# A nanobody against a DUF2922 protein, mutation by mutation

Our starting design is a 122-residue nanobody whose CDR2 and CDR3 loops lie across a helix and a neighbouring strand of its target, a DUF2922 domain-containing protein from Dehalobacter. Every structure and binding effect we discuss is computed rather than measured.

The target: MANTRYVRLTFATTGGKTFGINVPDPIEGLTKAQCEAVMDTVIERNIFLTSSGELQLMRDVKVYDNNVEDLYDPPEG

The starting nanobody: QVQLQESGGGLVQAGGSLRLSCAAAGRTDSLKVMGWFRQAPGKEREFVGTMNLKYGRTYYADSVKGRFIISRDNAKNTVYLQMNSLKPEDTAVYYCAASWSYSVLEDHYNYWGQGTQVTVSS

Folding the sequences together gives this model.
Amino acid sequence: MANTRYVRLTFATTGGKTFGINVPDPIEGLTKAQCEAVMDTVIERNIFLTSSGELQLMRDVKVYDNNVEDLYDPPEG
Amino acid sequence: QVQLQESGGGLVQAGGSLRLSCAAAGRTDSLKVMGWFRQAPGKEREFVGTMNLKYGRTYYADSVKGRFIISRDNAKNTVYLQMNSLKPEDTAVYYCAASWSYSVLEDHYNYWGQGTQVTVSS
Repeated sequence: MANTRYVRLTFATTGGKTFGINVPDPIEGLTKAQCEAVMDTVIERNIFLTSSGELQLMRDVKVYDNNVEDLYDPPEG
Repeated sequence: QVQLQESGGGLVQAGGSLRLSCAAAGRTDSLKVMGWFRQAPGKEREFVGTMNLKYGRTYYADSVKGRFIISRDNAKNTVYLQMNSLKPEDTAVYYCAASWSYSVLEDHYNYWGQGTQVTVSS
């Protein structure tokens, strides 16, 4: 297990739930504003369909820089 | 510039209904959402609900879901908040707000109205 650095983009869905996308290995210098612009584009183009509907609104964006010992990482979806 | 003007606040008994209006003026074609926040005395302002203006879809806070309905009149750049089954805890100043981003996050809202008082008596 090593440093895990990713950005989590969290959306509200039309079914009233949330949906998160983890983006691994974000580029150096990535800003919150750049993430938000991507999220706006994803919503504008309506290109994702989840089990709870379409992505409708951004709810959160966070950068995780996690230095945790972990013998097993579950597969990302 | 965008200007937002709320109207329709007032005093209503618990269990009653009230409809708020928010008229948008100015350069409104760049707005992605229009919605509502509220602030009760001594509390932080909280999200109530918003409309994704591209698709006309609405999203609500859990505390109001099923009781509040957001709608719009496209011809007049006006968004409404129909508040049904009102409770004393709904008492607050209600703010219309609008954003260039598809977001529920308060700090993403670029334009705000002056607020309108809603008081629900028991």

Numbering is sequential along each chain, with no antibody scheme. In CDR3, the binder's Tyr102 lies against the target's Asp40, Ile43, Glu44 and Leu57, and both it and Val104 form backbone hydrogen bonds with the target's Met58. In CDR2, Asn52 and Thr58 hydrogen-bond to the target's Gln56, while Tyr59 rests on the target's Ala12 and Leu57.

We compare each candidate with the current lead, initially this design. All mutations are in the binder.

## Arg57→Tyr

With Arg57→Tyr, the binder is predicted to bind more readily. The arginine packed on the target's Thr14 and formed a salt bridge with its Glu54. Tyrosine gives up the bridge but covers both Thr14 and Gln56, so a broad ring seems to be worth more here than a charge. This becomes the current lead.

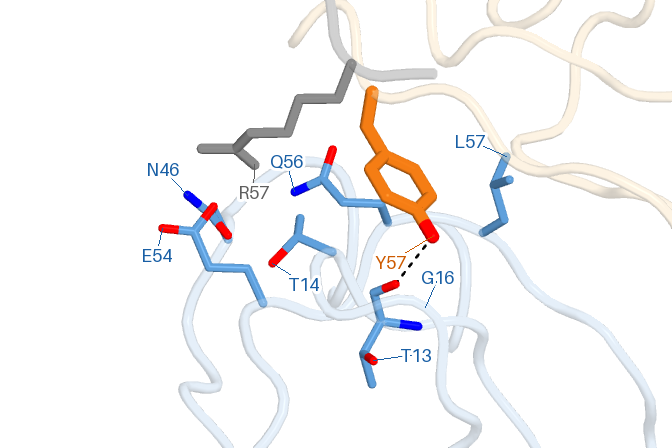
Arg57→Tyr near the target's Thr14, Glu54 and Gln56, with the old side chain gray, the new one orange and target residues blue. In every panel, a dashed line is a polar contact in that particular model; only those that persist from model to model count as bonds in the text.

## Tyr57→Asp, Tyr102→Ile, Leu105→Ile

This form is expected to grip far less tightly, and the lead stands. No reliable bound arrangement emerges. Two interface rings disappear and an acid is introduced near the target's Glu54, but we cannot apportion the blame.

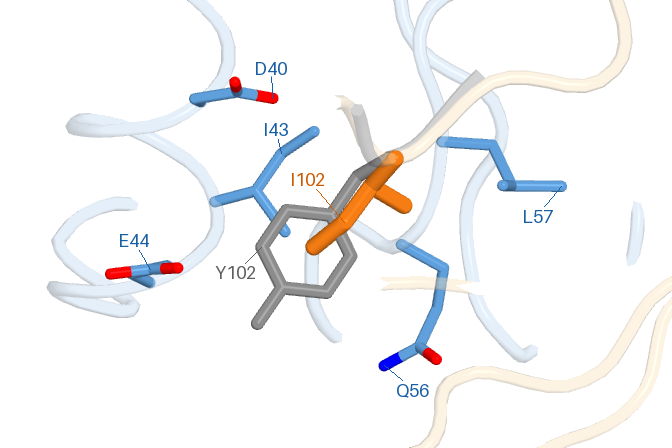
Tyr102→Ile near the target's Asp40, Ile43, Glu44 and Leu57.

## Tyr102→Arg

For Tyr102→Arg, predicted binding is weaker than the current lead's, so we leave it behind. Arginine looks apt for an acidic helix: it forms salt bridges with the target's Asp40 and Glu44 and still packs on Ile43 and Leu57. However, the binder's Lys54 loses the target's Glu44, and Asn52 loses the target's Gln56. The new charge may compete with Lys54 and unsettle CDR2.

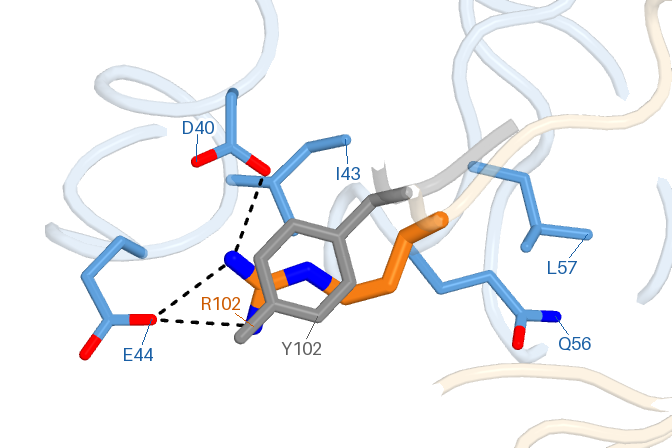
Tyr102→Arg among the target's Asp40, Ile43, Glu44 and Leu57.

## Thr50→Gly, Tyr59→Phe, Tyr102→Lys

Carrying these mutations, the binder is predicted to bind far less readily, and the lead is unchanged. The model cannot place it with confidence. Gone are the threonine side chain that touched the target's Leu57, the hydroxyl that could bond to its Arg59, and the ring at binder position 102; any could matter.

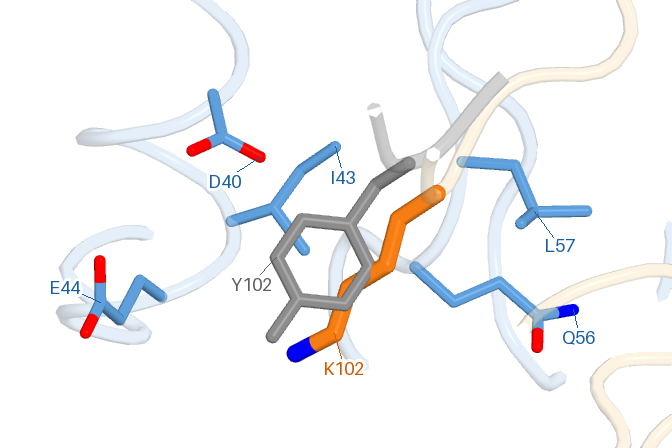
Tyr102→Lys near the target's Asp40, Ile43 and Glu44.

## Ser101→Leu, Tyr102→Phe, Val104→Leu

This form grips more tightly in the prediction and becomes the current lead. Leu101 packs on the target's Asp40, where serine made a hydrogen bond. Phe102 gives up tyrosine's hydrogen bond to the target's Glu44 but keeps a ring on Ile43, and Leu104 retains the backbone bond to the target's Met58. Meanwhile, the binder's Lys32 gains salt bridges to the target's Asp40 and Glu44. Greasier packing and these charge pairs may both help, though no mutation is isolated.

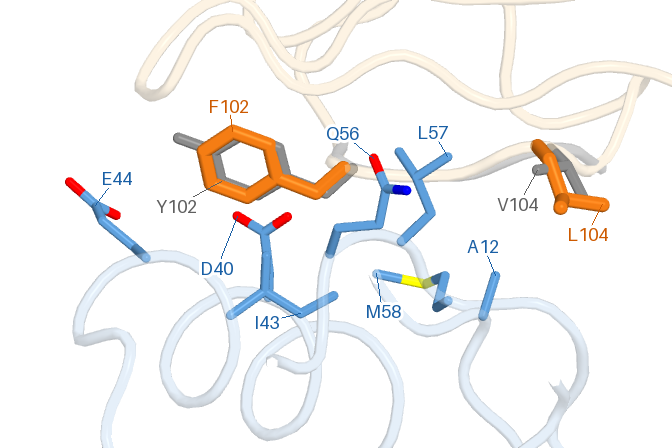
Tyr102→Phe and Val104→Leu near the target's Ile43, Glu44, Leu57 and Met58.

## Val33→Ala, Lys54→Leu, Tyr55→Arg

Here computed binding is stronger than the current lead's, and we carry all three mutations forward. Val33 only grazed the target's Leu57, and alanine makes no lasting contact. Leu54 still packs on the target's Glu44, although both binder positions 54 and 32 lose their salt bridges to it. Arg55 hydrogen-bonds to the target's backbone at Ile43 as well as Glu44, where tyrosine reached only Glu44. Carbonyls at a helix end suit a positive donor, which may contribute to the shared gain.

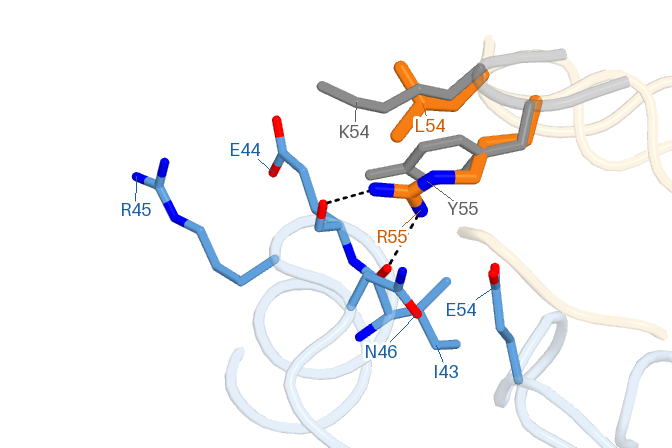
Tyr55→Arg and Lys54→Leu beside the target's Ile43, Glu44 and Asn46.

## Ser99→Thr

With Ser99→Thr, the binder is predicted to bind about as before, so we keep the lead. Neither side chain holds a contact with the target, which probably explains why the extra methyl matters little.

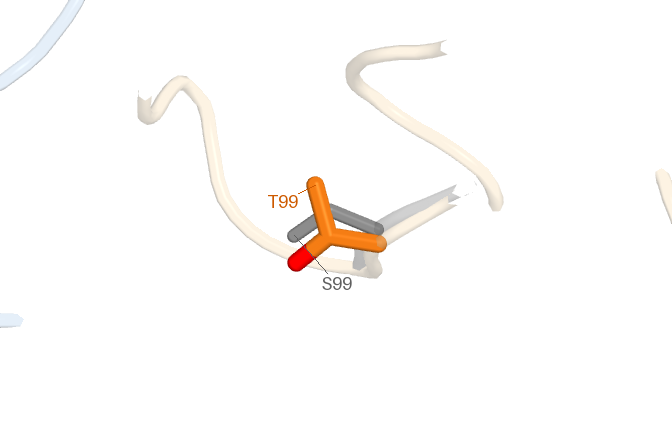
Ser99→Thr, with no target residue near enough to draw.

## Leu101→Arg, Phe102→Val, Ser103→Gly

This form has a far weaker modelled grip and is set aside. We get no trustworthy complex. All three original residues packed against the target, across Glu36, Asp40, Ile43 and Met58, so the mutations plausibly disrupt the centre of CDR3's footprint.

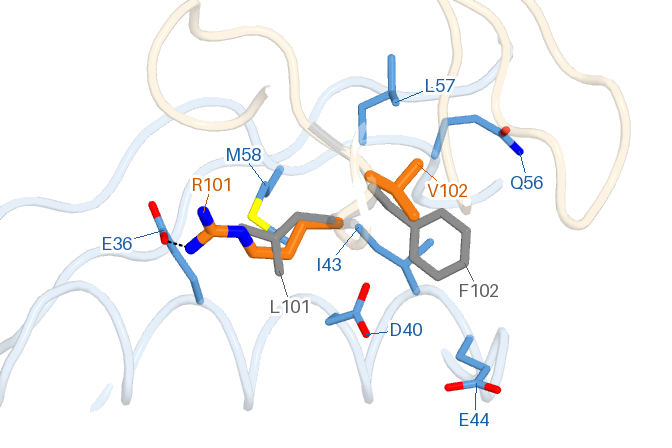
Phe102→Val and Leu101→Arg near the target's Glu36, Asp40, Ile43 and Met58.

## Tyr57→Leu, Tyr59→Val, Leu105→Pro

Predicted binding for this candidate falls far below the current lead's, and we move on without it. The binder's new Leu57 keeps the target's Gln56 but loses Thr14 and Glu54. Val59 keeps the target's Leu57 but loses Ala12, Gly16 and the hydrogen bond to Arg59. Pro105 still touches that arginine, while the binder's Thr58 loses its backbone bond to the target's Gln56. Smaller side chains apparently cannot cover what the tyrosines did, although proline may also contribute.

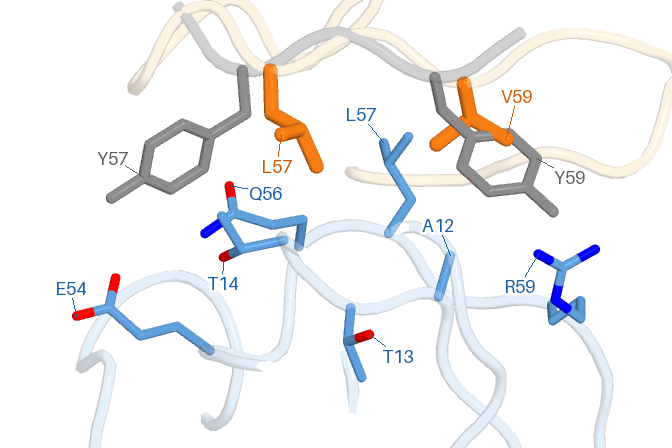
Tyr59→Val and Tyr57→Leu near the target's Ala12, Thr14, Gln56 and Leu57.

## Leu54→Lys, Phe102→Tyr, Leu105→Ile

With these mutations, the binder is expected to bind much as before, and the lead stays. Lys54 restores a salt bridge to the target's Glu44, Tyr102 restores a hydrogen bond to it, and Ile105 touches the target's Met58 as well as Arg59. The binder's Leu101 slips off the target's Glu36. Extra polar bonds bring no net gain, perhaps because they largely replace bonds to water.

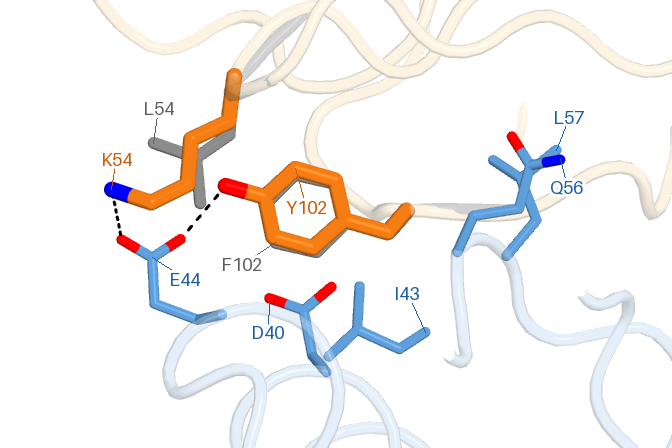
Phe102→Tyr and Leu54→Lys near the target's Asp40, Ile43 and Glu44.

## Ser103→Asp

The Ser103→Asp form is predicted to grip far less tightly, so serine stays. Aspartate packs on the target's Met58 just as serine did, while the binder's His108 leaves that methionine for the target's Lys32. These contacts hardly explain so large a drop. A likely cost is placing a negative charge against a nonpolar side chain near an acidic helix.

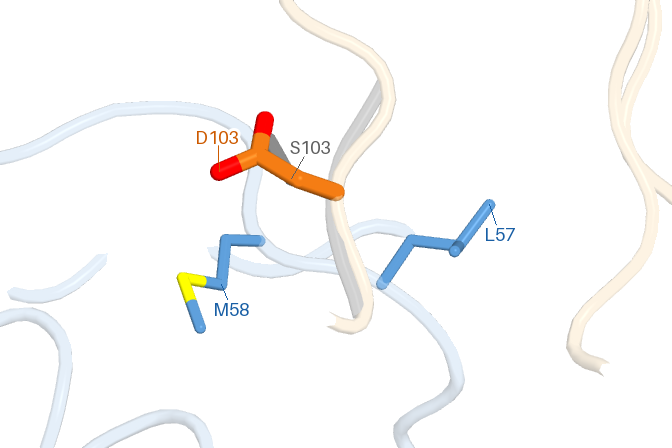
Ser103→Asp beside the target's Leu57 and Met58.

## Lys32→Tyr, Tyr57→His, Phe102→Val

This candidate's computed binding is far weaker than the current lead's, and we discard it. Its placement is uncertain. It removes the lysine that paired with the target's Asp40, shrinks the ring over the target's Thr14 and loses the ring on its Ile43, so several causes are possible.

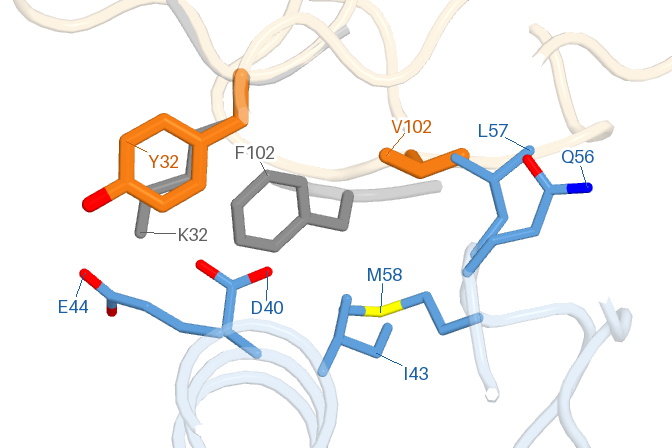
Phe102→Val and Lys32→Tyr, laid onto the earlier design's pose near the target's Asp40, Ile43 and Glu44.

## Arg55→Glu, Tyr59→Phe, Leu101→Val

So modified, the binder is predicted to bind far less readily, and the lead holds. No convincing pose appears. Glutamate cannot donate arginine's hydrogen bonds and may be repelled by the target's Glu44. Phenylalanine lacks the hydroxyl for the target's Arg59, and valine has less reach than leucine. Their separate effects are unknown.

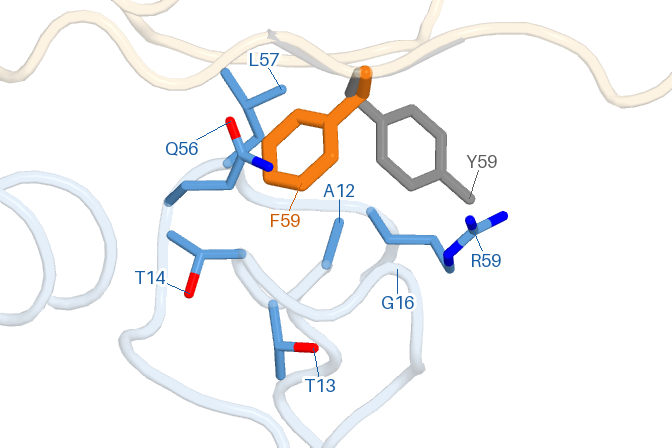
Tyr59→Phe, laid onto the earlier design's pose near the target's Ala12, Leu57 and Arg59.

## Trp100→Tyr, Leu104→His, His108→Tyr

This form's predicted grip is much looser, so it goes no further. Position 100 only brushes the target's Asp40 either way. Tyr108 keeps the hydrogen bond to the target's Glu36 but trades Met58 for the target's Lys32. His104 loses the backbone bond to Met58, and the binder's Thr58 loses its own to the target's Gln56. That suggests the binder is loosening from the strand.

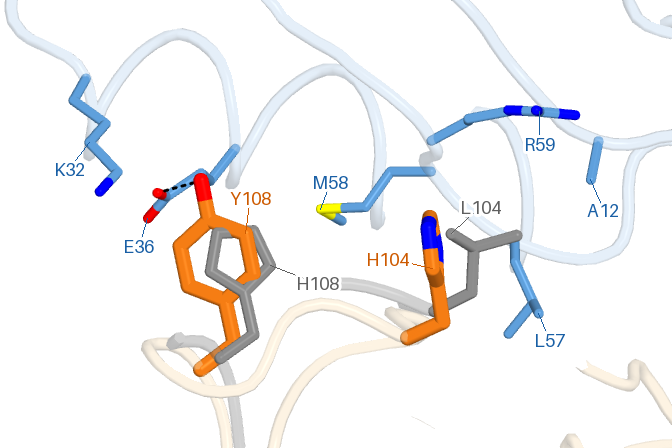
His108→Tyr and Leu104→His near the target's Lys32, Glu36, Met58 and Arg59.

## Asn52→Gly

With Asn52→Gly alone, modelled binding is far weaker than the current lead's, and we keep asparagine. Its hydrogen bond to the target's Gln56 backbone vanishes, and glycine only skims the target's Leu57. The binder's Thr50, Tyr57 and Thr58 each lose a contact too, so this small side chain probably positions much of CDR2.

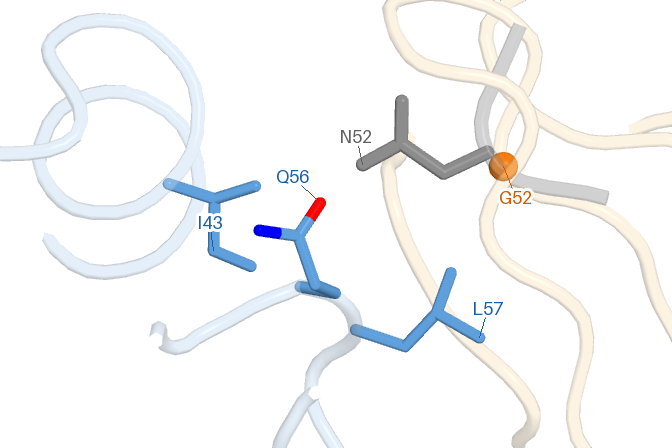
Asn52→Gly near the target's Ile43, Gln56 and Leu57.

## Asn52→Gly, Tyr57→His, Phe102→Asp

With this combination, the binder is expected to bind far less readily, leaving the lead in place. The model finds no dependable docking. Asn52→Gly could suffice for a large loss, and aspartate at binder position 102 would also face the target's Asp40 and Glu44.

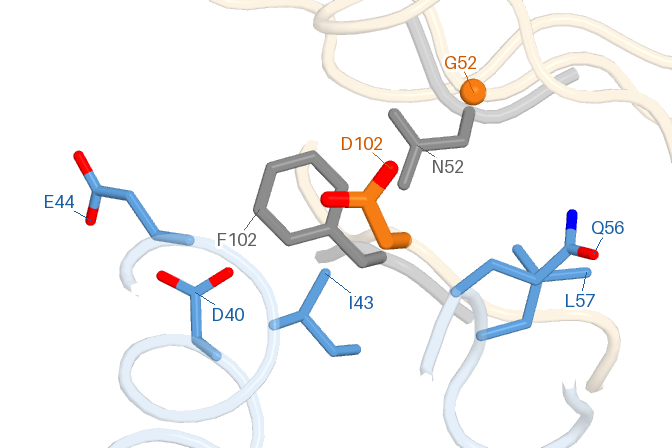
Phe102→Asp and Asn52→Gly near the target's Asp40, Glu44 and Gln56.

## Asn52→Val, Phe102→Gly, Leu105→Phe

This form is computed to grip far less tightly and is not retained. Its position on the target is unresolved. Valine cannot make asparagine's hydrogen bond to the target's Gln56, and glycine offers no side chain to its Ile43. What phenylalanine does near the target's Arg59 remains unknown.

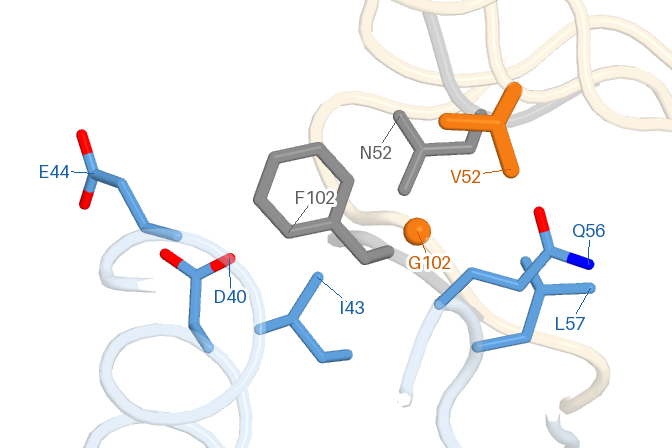
Phe102→Gly and Asn52→Val near the target's Ile43, Gln56 and Leu57.

## Asn110→Gly

For Asn110→Gly, predicted binding is on par with the current lead's, which we keep. Neither residue steadily touches the target, and the binder's Tyr59 loses its contact with the target's Gly16 at little apparent cost.

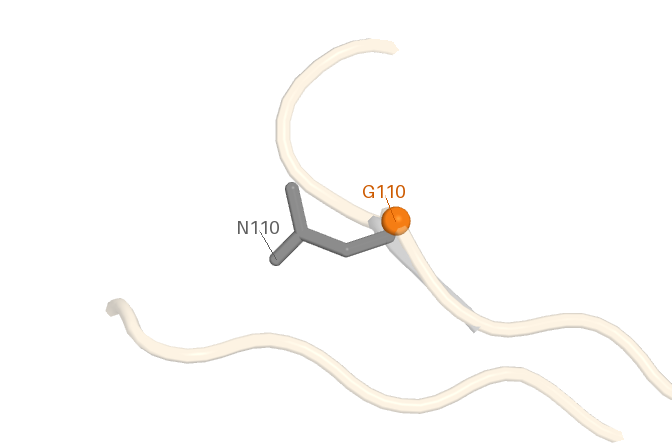
Asn110→Gly, with no target residue close enough to show.

## The final design and what the target asks for

The best design combines Val33→Ala, Lys54→Leu, Tyr55→Arg, Arg57→Tyr, Ser101→Leu, Tyr102→Phe and Val104→Leu. It is predicted to bind far better than the start, with moderate confidence in the modelled interface.

Its sequence: QVQLQESGGGLVQAGGSLRLSCAAAGRTDSLKAMGWFRQAPGKEREFVGTMNLLRGYTYYADSVKGRFIISRDNAKNTVYLQMNSLKPEDTAVYYCAASWLFSLLEDHYNYWGQGTQVTVSS

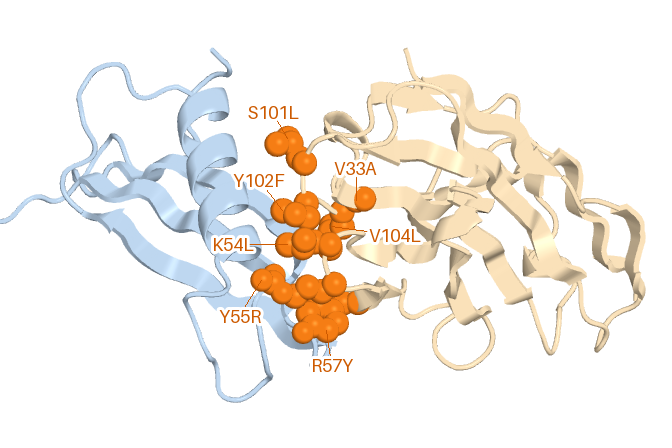
The whole final complex, with the target pale blue, the binder pale orange and side chains that differ from the start as orange spheres.

In CDR3, the predictions favor phenylalanine or tyrosine at binder position 102, lying across the target's Asp40, Ile43, Glu44 and Leu57. Around it they favor small, neutral Ser103 and leucines at 101 and 104, with the backbones of 102 and 104 bonded to the target's Met58.

In CDR2, they favor Asn52 holding the target's Gln56 backbone, and tyrosines at 57 and 59 covering the target's strands and the loop at Thr14. Positive charge appears to fit at the binder's Arg55, near the helix end, and at its Lys32, opposite the target's Asp40. The support for positions 32, 55, 59, 101 and 104 comes only from combined mutations.

The predictions argue against aspartate at binder position 103, glycine at 52, and giving up the ring at 102, even for new salt bridges. This target is acidic along its helix, yet it seems to reward aromatic packing and intact backbone hydrogen bonds more than added charge pairs.